# Antibody Fv variants against a Bacillaceae HPr domain-containing protein

Target, an HPr domain-containing protein from Bacillaceae: MGTESVVLLPKRLSIGQINEFVNAAGSFESEILFFYQGIQINAKGLLSVNLFFLSHYSRNQNEPITLRIEGCDAQEAIKNLSLMLNGYLEQ

Starting Fv, with heavy and light chains each numbered sequentially: VH: QVQLQQWGAGLLKPSETLSLTCAVYGGSFSGYYYSWIRQPPGKGLEWIGEIIYIGTAGYNPSLKSRVTMSVDTSKNQFSLKVSSVTAADTAVYFCARIGSVVSQPRVWGKGTTVTVSS VL: QSVLTQPPSASGTPGQRVSISCSGSSSNIGSFSVWWYQQLPGTAPKLLIFNNNKRPSGVPDRFSGSKSGTSASLAISGLRSEDEADYYCAAEDVSLLRYVFGTGTKVTVL

Computed backbone of the complex, before any changes:
């Protein structure tokens, strides 16, 4: 069972916010991937997500990113993770 | 099936620079993260760093001041340099590709033995 | 000081079950996925388990993984002579900002 959503990438995330997001992603059984300009980023990988945000964040802060979730808890995951990302936009 | 082939000089003197290269065959280079991991003789594994195929790299903080990784996308290759080597840098060095679904080193090279003379 | 601690050795006879523990902390196993590698003598590590308990294609179902709190375990059921190897747990660590690997366990088939 899969779901896909286009989400607005927060312009800046702290290491604490990245850790919080990756932890939340890791609590779900589903595969959780970001897609950005040919780069496939596993949302459960702390080092890979951190490297992505440090390297690409300032260049593409207006660009949407695709969140793809596949698994038995995909609907719960997309709701929870989308809400979390939206919360970071206000910071 | 994707495979990694690695090469570089295996015998160094203290203070020299270690230089290793890894090439990707049988699969895509683009879209992936790549890593170097080393294993001293009779010991466990130590992560050195990770690089995105477009060239952005992050390193083990304990090695960061001496380590540089780079990519050559025209050759489907990525490389490691470790400056100012000592006997403590003697190890087998592995290149790896980070899995797209698995966020960890998934496909490994066969390793290159590097010895730094004392 | 090792970040992920494993017993240095484990052994069994063919057909037996062997379990390997991996002890970590809240900054690694307690927060992030655990994976396991098999390393045959003179070879590169091979991924056996990812995401705590999942097997890549081609890994026999006699290999299984689990995680509880800050500890993880690899079990090998139906032990075979080809399972004689070194086994490493691994995780990401948010305090050290790196991959951390276990101290390694040498499995001997008697």
């Amino acid at each position: 069972m899969g779901t896909e959503s286009v989400v607005l990438l927060p312009k800046r995330l702290s290491i604490g916010q990245i850790n919080e997001f990756v932890n939340a992603a890791g609590s779900f059984e589903s595969e959780i991937l970001f897609f950005y300009q040919g780069i496939q980023i596993n949302a459960k990988g702390l080092l890979s997500v951190n490297l992505f945000f440090l390297s690409h964040y300032s260049r593409n802060q207006n660009e949407p990113i695709t969140l793809r979730i596949e698994g038995c808890d995909a609907q719960e995951a997309i709701k929870n993770l989308s809400l979390m990302l939206n919360g970071y936009l206000e910071q | 099936q994707v495979q990694l082939q690695q090469w570089g000089a295996g015998l160094l003197k203290p203070s020299e620079t270690l230089s290793l290269t890894c090439a990707v065959y049988g699969g895509s280079f683009s879209g992936y993260y790549y890593s170097w991991i080393r294993q001293p003789p009779g010991k466990g594994l130590e992560w050195i760093g990770e690089i995105i195929y477009i060239g952005t790299a992050g390193y083990n903080p304990s090695l960061k001041s001496r380590v540089t990784m780079s990519v050559d996308t025209s050759k489907n290759q990525f490389s490691l340099k470790v400056s100012s080597v000592t006997a403590a840098d003697t190890a087998v060095y592995f290149c790896a590709r980070i899995g797209s679904v698995v966020s960890q080193p998934r496909v490994w090279g066969k390793g290159t033995t590097v010895t730094v003379s004392s | 000081q090792s970040v992920l601690t494993q017993p240095p050795s484990a052994s069994g006879t063919p057909g037996q079950r062997v379990s390997i523990s991996c002890s970590g902390s809240s900054s690694n196993i307690g927060s992030f996925s655990v994976w396991w590698y098999q390393q045959l003598p003179g070879t590169a590590p091979k991924l056996l388990i990812f995401n705590n308990n999942k097997r890549p294609s081609g890994v026999p179902d006699r290999f299984s993984g689990s995680k509880s709190g800050t500890s993880a375990s690899l079990a090998i059921s139906g032990l075979r002579s080809e399972d004689e190897a070194d086994y490493y747990c691994a995780a990401e660590d948010v305090s050290l900002l790196r991959y951390v690997f276990g101290t390694g366990t040498k499995v001997t088939v008697l």

All structures and binding outcomes here were computed, not measured.

## Heavy Ile52→Ser

In this binder, heavy Ile52→Ser was predicted to reduce binding sharply. The isoleucine, in CDR-H2, had rested against target Leu51. The variant could not be placed reliably, so losing that hydrophobic contact was only a plausible cause. The starting Fv remained the working design.

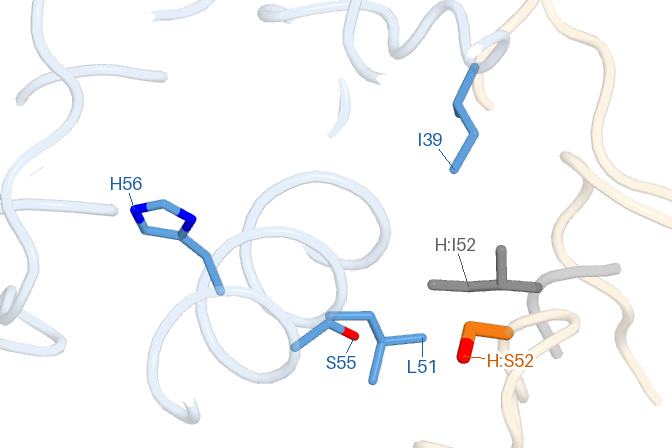
Heavy Ile52→Ser, with the old side chain gray, the new one orange, and target Ile39, Leu51, Ser55 and His56 blue. Only one of the repeated predictions is pictured each time, with dashes for its possible hydrogen bonds; only those that persist from model to model count as bonds in the text.

## Heavy Gly31→His/Ser103→Arg

After heavy Gly31→His/Ser103→Arg, the modelled hold was far looser than the working design's. Heavy Gly31 in CDR-H1 had grazed target Gly38 and Gln40, while heavy Ser103 in CDR-H3 lay against target Asn42. The added bulk may not have fitted, but no dependable pose emerged to show this. Neither change was kept.

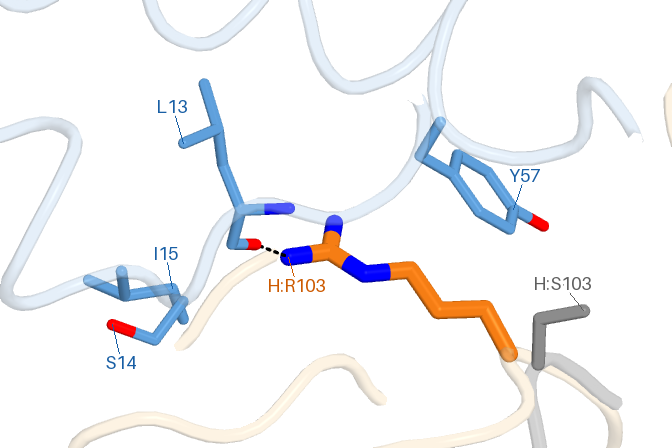
Heavy Ser103→Arg with target Leu13, Ser14, Ile15 and Tyr57, the old binder overlaid on the new pose.

## Heavy Tyr33→Asp/Val101→Asn

The changes were heavy Tyr33→Asp/Val101→Asn, and the predicted hold was much tighter. In CDR-H1, Tyr33 had contacted target Ser48 and Leu51 and hydrogen-bonded to the Ser48 backbone; the smaller aspartate made just a hydrogen bond to Ser48. In CDR-H3, Val101 had leaned on target Glu31 and bonded through its backbone to target Asn42. Asparagine kept the Glu31 contact and instead bonded to target Lys44 and the backbones of Glu29 and Glu31.

An amide both donates and accepts hydrogen bonds, which probably suited this polar patch, though neither change was tested alone. Elsewhere, heavy Gly31 and Tyr53 gained bonds to target Gln40, while heavy Glu50 and light Glu92 lost theirs to target Ser48 and Leu47, respectively. This became the working design.

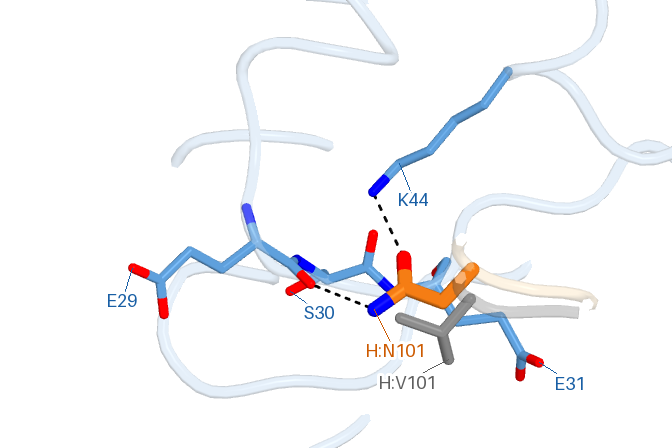
Heavy Val101→Asn with target Glu29, Ser30, Glu31 and Lys44, the old binder overlaid on the new pose.

## Light Phe32→Asn

Light Phe32→Asn boosted predicted binding. The CDR-L1 ring had lain against target Asn23 and Leu46, whereas asparagine hydrogen-bonded to target Asn19, suggesting that this polar helix face preferred an amide partner. Heavy Thr56 also gained a bond to target Ser55, although heavy Gly31 lost its bond to target Gln40. The change was carried forward.

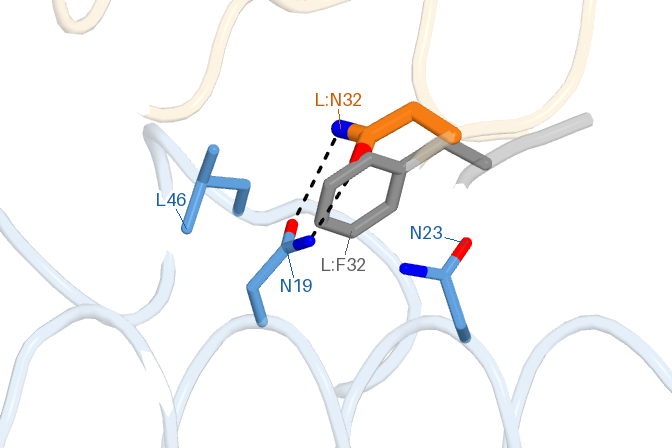
Light Phe32→Asn with target Asn19, Asn23 and Leu46, the old binder overlaid on the new pose.

## Heavy Asn101→Tyr/Ser103→Gln

After heavy Asn101→Tyr/Ser103→Gln, the binder was expected to hold more loosely than the working design. Tyrosine lay against target Ser30 and Glu31 but lacked asparagine's bonds to Glu29 and Lys44. Glutamine reached further than serine and bonded to target Asn42, while heavy Val102 lost its backbone bond there. The losses apparently outweighed the gains, and both changes were dropped.

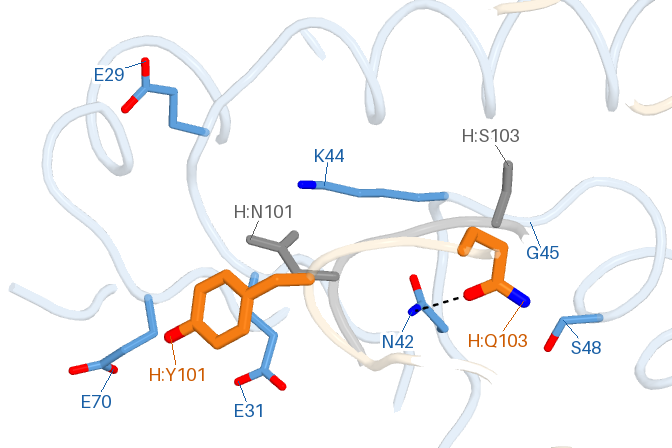
Heavy Asn101→Tyr/Ser103→Gln with target residues including Glu29, Glu31, Asn42 and Lys44.

## Heavy Ile52→Leu/Gly58→Ala and light Ser31→His/Asp93→Gln

With heavy Ile52→Leu/Gly58→Ala and light Ser31→His/Asp93→Gln, the computed effect was a looser hold. Heavy Leu52 kept target Leu51 and added Ser48, and heavy Ala58 settled against Leu51. Light His31 preserved a backbone bond to target Asn23, while light Gln93 lost a marginal contact with target Leu46. Heavy Thr56 switched its bond from target Ser55 to His56. These mixed shifts did not explain the decline, and the variant was set aside.

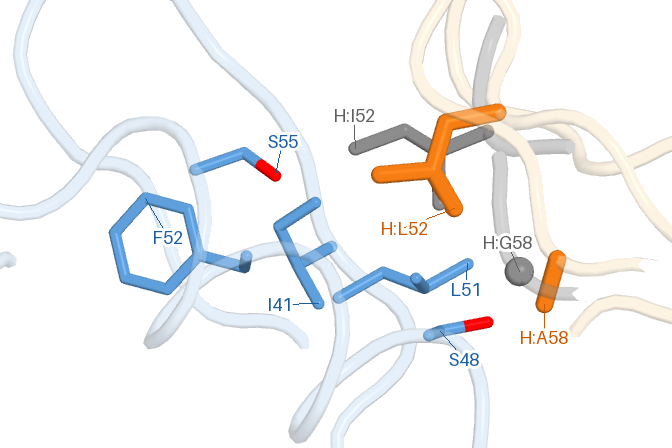
Heavy Ile52→Leu/Gly58→Ala with target Ile41, Ser48, Leu51, Phe52 and Ser55.

## Light Arg98→Ala

In this binder, light Arg98→Ala left predicted binding about the same. Both side chains at this CDR-L3 position only brushed target Leu47, so the arginine's length and charge seemed to contribute little. Heavy Thr56 lost its bond to target Ser55 without evident cost. The working design kept its arginine.

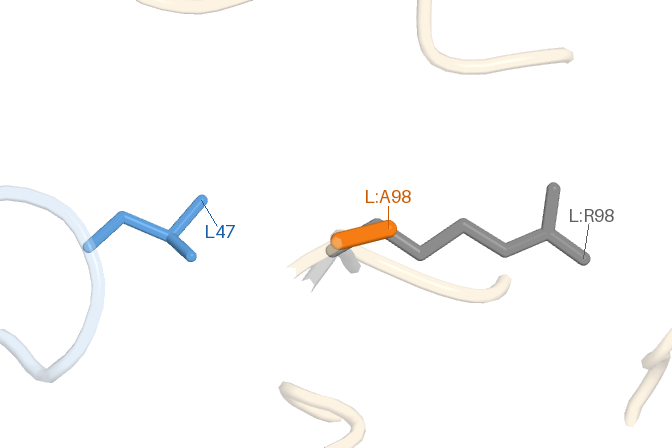
Light Arg98→Ala beside target Leu47.

## Heavy Thr56→Pro and light Glu92→Asp/Leu97→Ile/Tyr99→Lys

After heavy Thr56→Pro and light Glu92→Asp/Leu97→Ile/Tyr99→Lys, the binder was predicted to hold more tightly than the working design. In CDR-H2, proline gave up threonine's contact with target Leu51 and bond to Ser55, resting against Ser55 and His56. In CDR-L3, the shorter Asp92 still touched target Leu46 but lost glutamate's bonds to the Leu46 and Leu47 backbones. Light Ile97 stayed on target Ile15, and light Lys99 largely lost tyrosine's contact with target Leu47.

Heavy Ile52 gained contact with target Ser48, and light Val94 with target Ile15. A stiffer CDR-H2 or better nonpolar fit may have offset the lost bonds, but no single change could be credited. All four entered the working design.

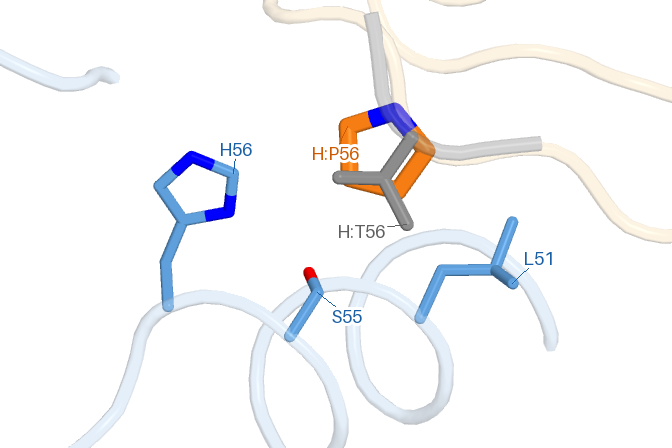
Heavy Thr56→Pro with target Leu51, Ser55 and His56.

## Heavy Glu50→Leu/Asn101→Arg

The changes were heavy Glu50→Leu/Asn101→Arg, and the modelled hold was looser. Glu50 in CDR-H2 had pressed against target Leu47; leucine only skimmed Ser48 and Leu51. Arginine still engaged target Glu29, Glu31 and Lys44 and reached the Glu70 backbone. However, heavy Tyr53 lost its bond to target Gln40, and heavy Ile54 left target Ile39 and His56, suggesting a less well seated CDR-H2. Neither change was retained.

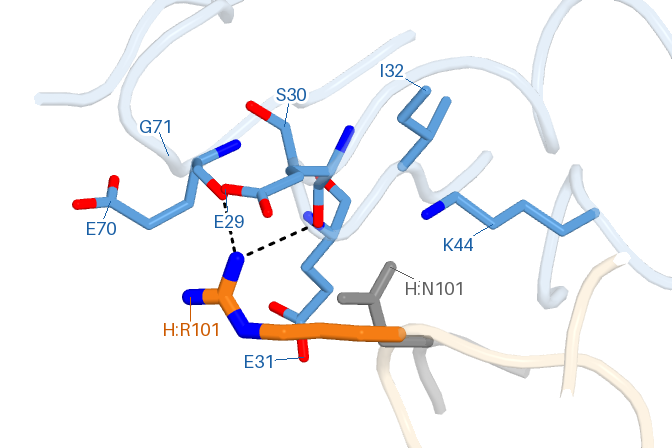
Heavy Asn101→Arg with target residues including Glu29, Glu31, Lys44 and Glu70.

## Heavy Ile54→Leu and light Ser31→Phe/Asp93→Arg/Ile97→Val

Heavy Ile54→Leu with light Ser31→Phe/Asp93→Arg/Ile97→Val greatly reduced predicted binding. Heavy Ile54 had contacted target Ile39 and His56. Light Ser31 had bonded through its backbone to target Asn23, light Asp93 had grazed target Leu46, and light Ile97 had met target Ile15. Without a trustworthy pose, altered shape, added bulk and charge reversal all remained possible causes. The working design stood.

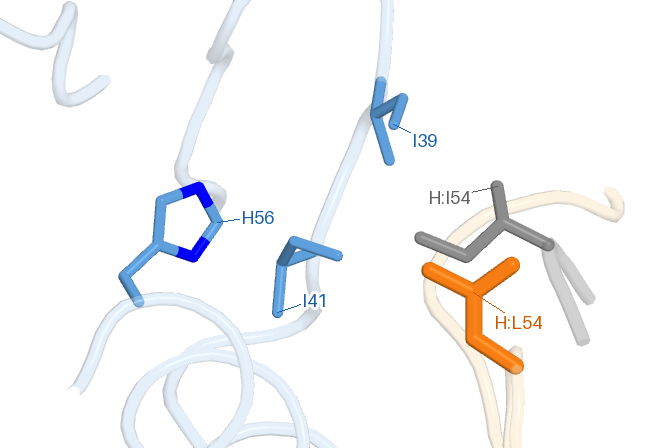
Heavy Ile54→Leu with target Ile39, Ile41 and His56.

## Heavy Asp33→Pro/Tyr53→Ile/Ser100→Glu and light Asn32→Asp

After heavy Asp33→Pro/Tyr53→Ile/Ser100→Glu and light Asn32→Asp, the computed hold was far weaker than the working design's. The original residues had hydrogen-bonded, in that order, to target Ser48, the Gln40 backbone, Glu31, and both Asn19 and Asn23. Disrupting that network or placing an acid beside target Glu31 could have hurt, but the new pose was too uncertain to tell. The variant was discarded.

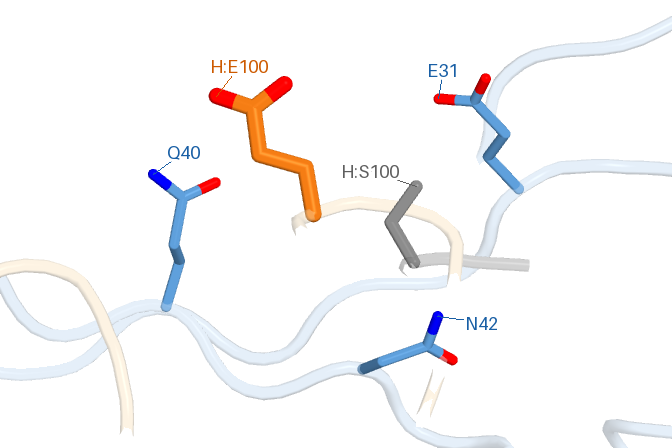
Heavy Ser100→Glu with target Glu31, Gln40 and Asn42.

## Heavy Tyr53→His and light Asp92→Ser

For heavy Tyr53→His with light Asp92→Ser, the predicted effect was a looser hold. Histidine preserved tyrosine's bond to the target Gln40 backbone, but serine scarcely reached target Leu46, where aspartate had rested. That loss or the smaller heavy-chain ring may have mattered, despite light Lys99 gaining contact with target Leu47. Both changes were dropped.

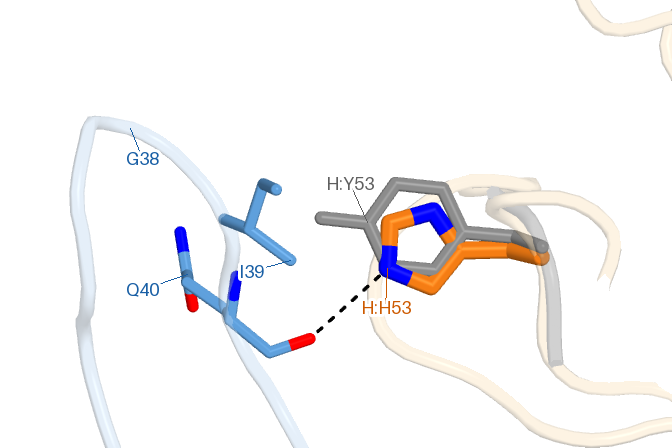
Heavy Tyr53→His with target Gly38, Ile39 and Gln40.

## Heavy Gly31→Tyr/Ile52→Met/Gly99→Leu/Asn101→Tyr

In this binder, heavy Gly31→Tyr/Ile52→Met/Gly99→Leu/Asn101→Tyr was computed to reduce binding severely. Heavy Gly31 had sat near target Gln40, and heavy Ile52 against target Ser48, Leu51 and Phe52. In CDR-H3, Gly99 had bonded through its backbone to target Asn42, and Asn101 to target Glu29 and Lys44. Crowding and lost bonds were plausible, though no reliable complex was obtained. Nothing was carried forward.

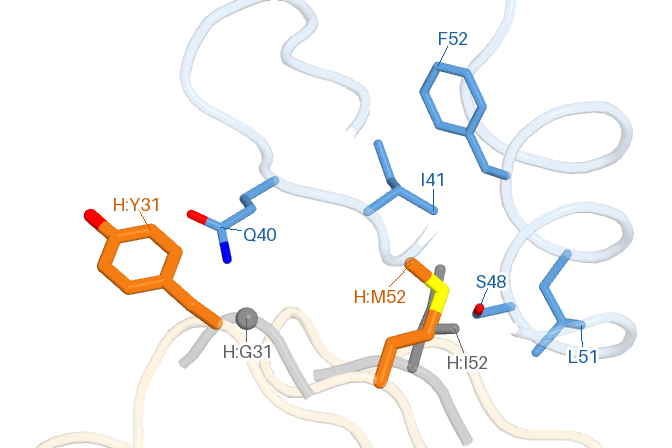
Heavy Gly31→Tyr/Ile52→Met with target Gln40, Ile41, Ser48, Leu51 and Phe52.

## Heavy Asp33→Leu and light Asn32→Ser/Val94→Thr/Ile97→Gly

After heavy Asp33→Leu and light Asn32→Ser/Val94→Thr/Ile97→Gly, the binder was expected to hold far more loosely than the working design. Heavy Leu33 traded the bond to target Ser48 for contact with Ile41, and light Ser32 lost the bonds to target Asn19 and Asn23. Light Thr94 kept target Leu46 but not Ile15 or Asn19, and light Gly97 also released Ile15. Polar and hydrophobic losses probably added up, and the variant was not kept.

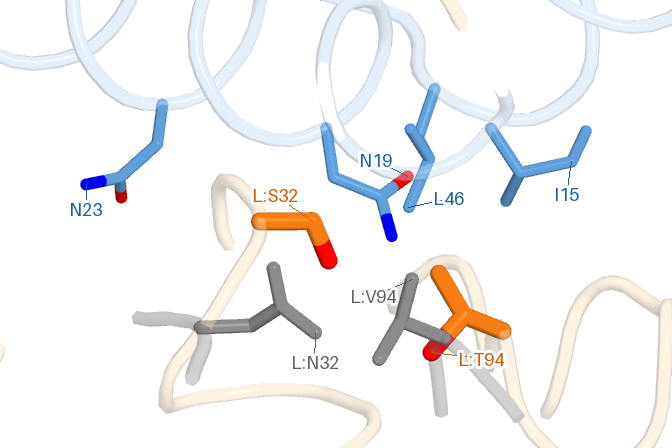
Light Asn32→Ser/Val94→Thr with target Ile15, Asn19, Asn23 and Leu46.

## Light Ser31→Arg

The change was light Ser31→Arg, and the predicted hold was looser. The backbone bond to target Asn23 gave way to a glancing contact, perhaps because the long, charged side chain shifted CDR-L1. Serine was retained.

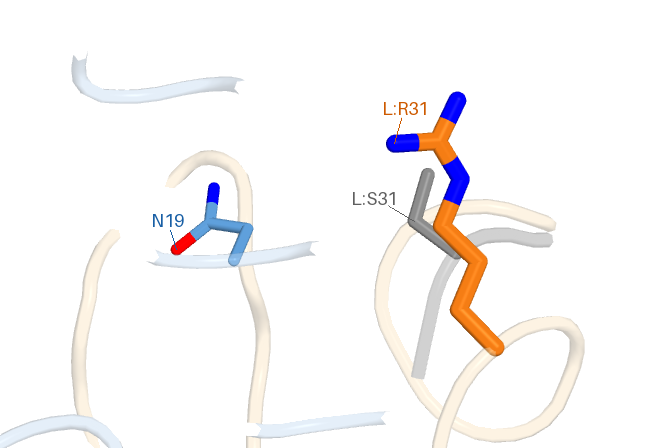
Light Ser31→Arg with target Asn19.

## Heavy Gly58→Asp/Ile98→Gly and light Asn32→Gly/Lys99→Trp

Heavy Gly58→Asp/Ile98→Gly with light Asn32→Gly/Lys99→Trp cut modelled binding steeply. Heavy Asp58 made fuller contact with target Leu51, heavy position 98 still had no stable target contact, and light Trp99, like lysine, only brushed target Leu47. Light Gly32 lost the bonds to target Asn19 and Asn23, a likely contributor. Heavy Val102 also lost its bond to target Asn42, and light Val94 its contact with target Ile15. The working design was unchanged.

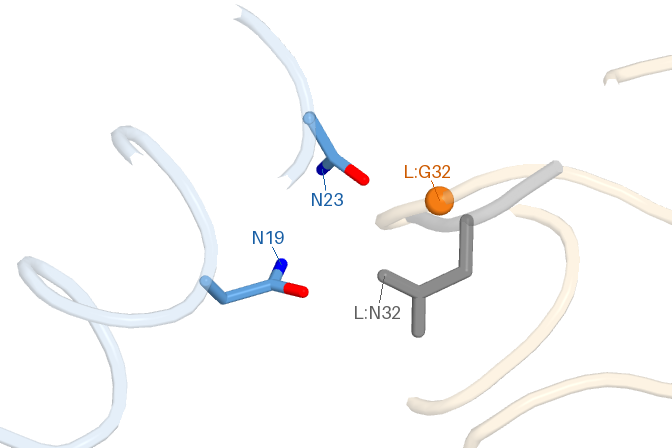
Light Asn32→Gly with target Asn19 and Asn23.

## Heavy Gly99→Tyr

After heavy Gly99→Tyr, the predicted hold was looser than the working design's. Glycine's backbone had bonded to target Asn42, which tyrosine hardly touched. CDR-H3 may have needed glycine's small size or backbone freedom to make that bond, and glycine stayed.

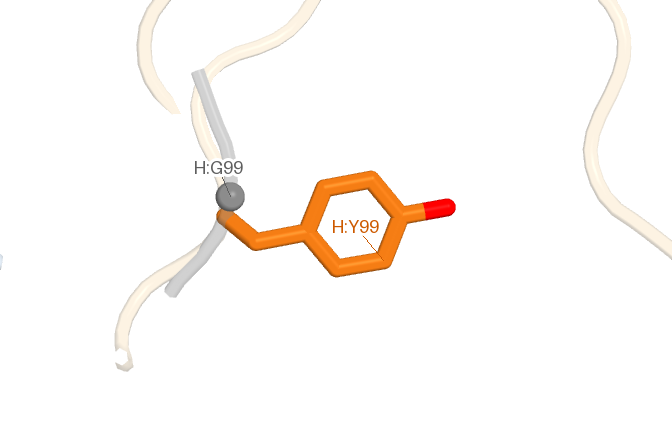
Heavy Gly99→Tyr, with no target residue near enough to be drawn.

## Light Ser31→Asn

With light Ser31→Asn, the computed hold was neither clearly tighter nor looser. The backbone bond to target Asn23 survived, as it had with histidine but not arginine, suggesting that backbone placement mattered more here than serine's hydroxyl. The change was not adopted.

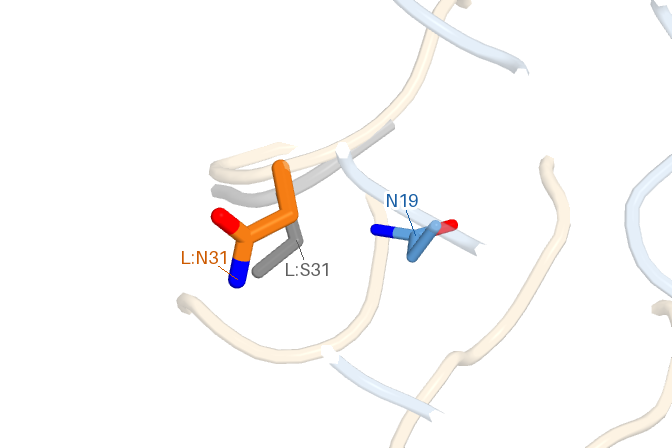
Light Ser31→Asn with target Asn19.

## Heavy Tyr33→Asp/Thr56→Pro/Val101→Asn and light Phe32→Asn/Glu92→Asp/Leu97→Ile/Tyr99→Lys

The working design carrying these changes was the best overall, with a confidently modelled interface and far stronger predicted binding than the starting Fv.

Final sequence: VH: QVQLQQWGAGLLKPSETLSLTCAVYGGSFSGYDYSWIRQPPGKGLEWIGEIIYIGPAGYNPSLKSRVTMSVDTSKNQFSLKVSSVTAADTAVYFCARIGSNVSQPRVWGKGTTVTVSS VL: QSVLTQPPSASGTPGQRVSISCSGSSSNIGSNSVWWYQQLPGTAPKLLIFNNNKRPSGVPDRFSGSKSGTSASLAISGLRSEDEADYYCAADDVSLIRKVFGTGTKVTVL

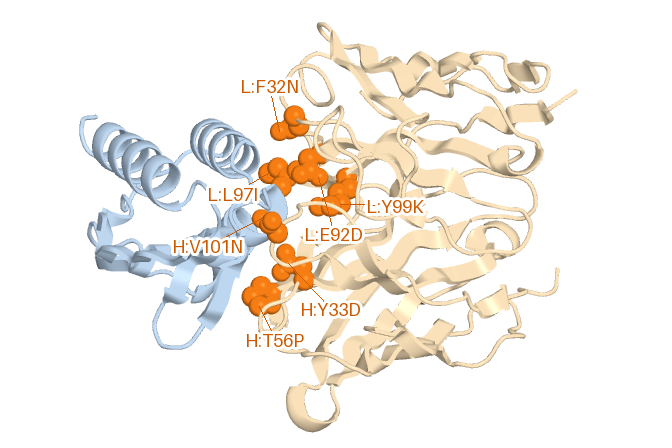
The final complex, with the target pale blue, the binder pale orange and side chains that differ from the start as orange spheres.

On the target's polar surfaces, the predictions favored compact hydrogen-bonding side chains: light Asn32 facing target Asn19 and Asn23, heavy Asp33 at target Ser48, and heavy Ser100 and Asn101 around target Glu29, Glu31 and Lys44. Of these, only light Asn32 was supported by an isolated change. They also favored preserving the backbone bonds from heavy Gly99 and Val102 to target Asn42, and from light Ser31 to target Asn23.

Elsewhere, the favored side chains were mostly aliphatic: heavy Ile52 on target Leu51 and Phe52, heavy Ile54 and Pro56 around target Ile39, Ser55 and His56, and light Val94 and Ile97 over target Ile15 and Leu46. Heavy Trp47 and Glu50 covered target Leu47, and heavy Tyr53 bonded to the target Gln40 backbone.

The predictions disfavored bulk at heavy 99, serine at heavy 52 and arginine at light 31. Less certainly, because other changes came with them, they also disfavored large residues at heavy 101, nonpolar ones at heavy 33, and replacing the amide at light 32 with an acid or a smaller residue.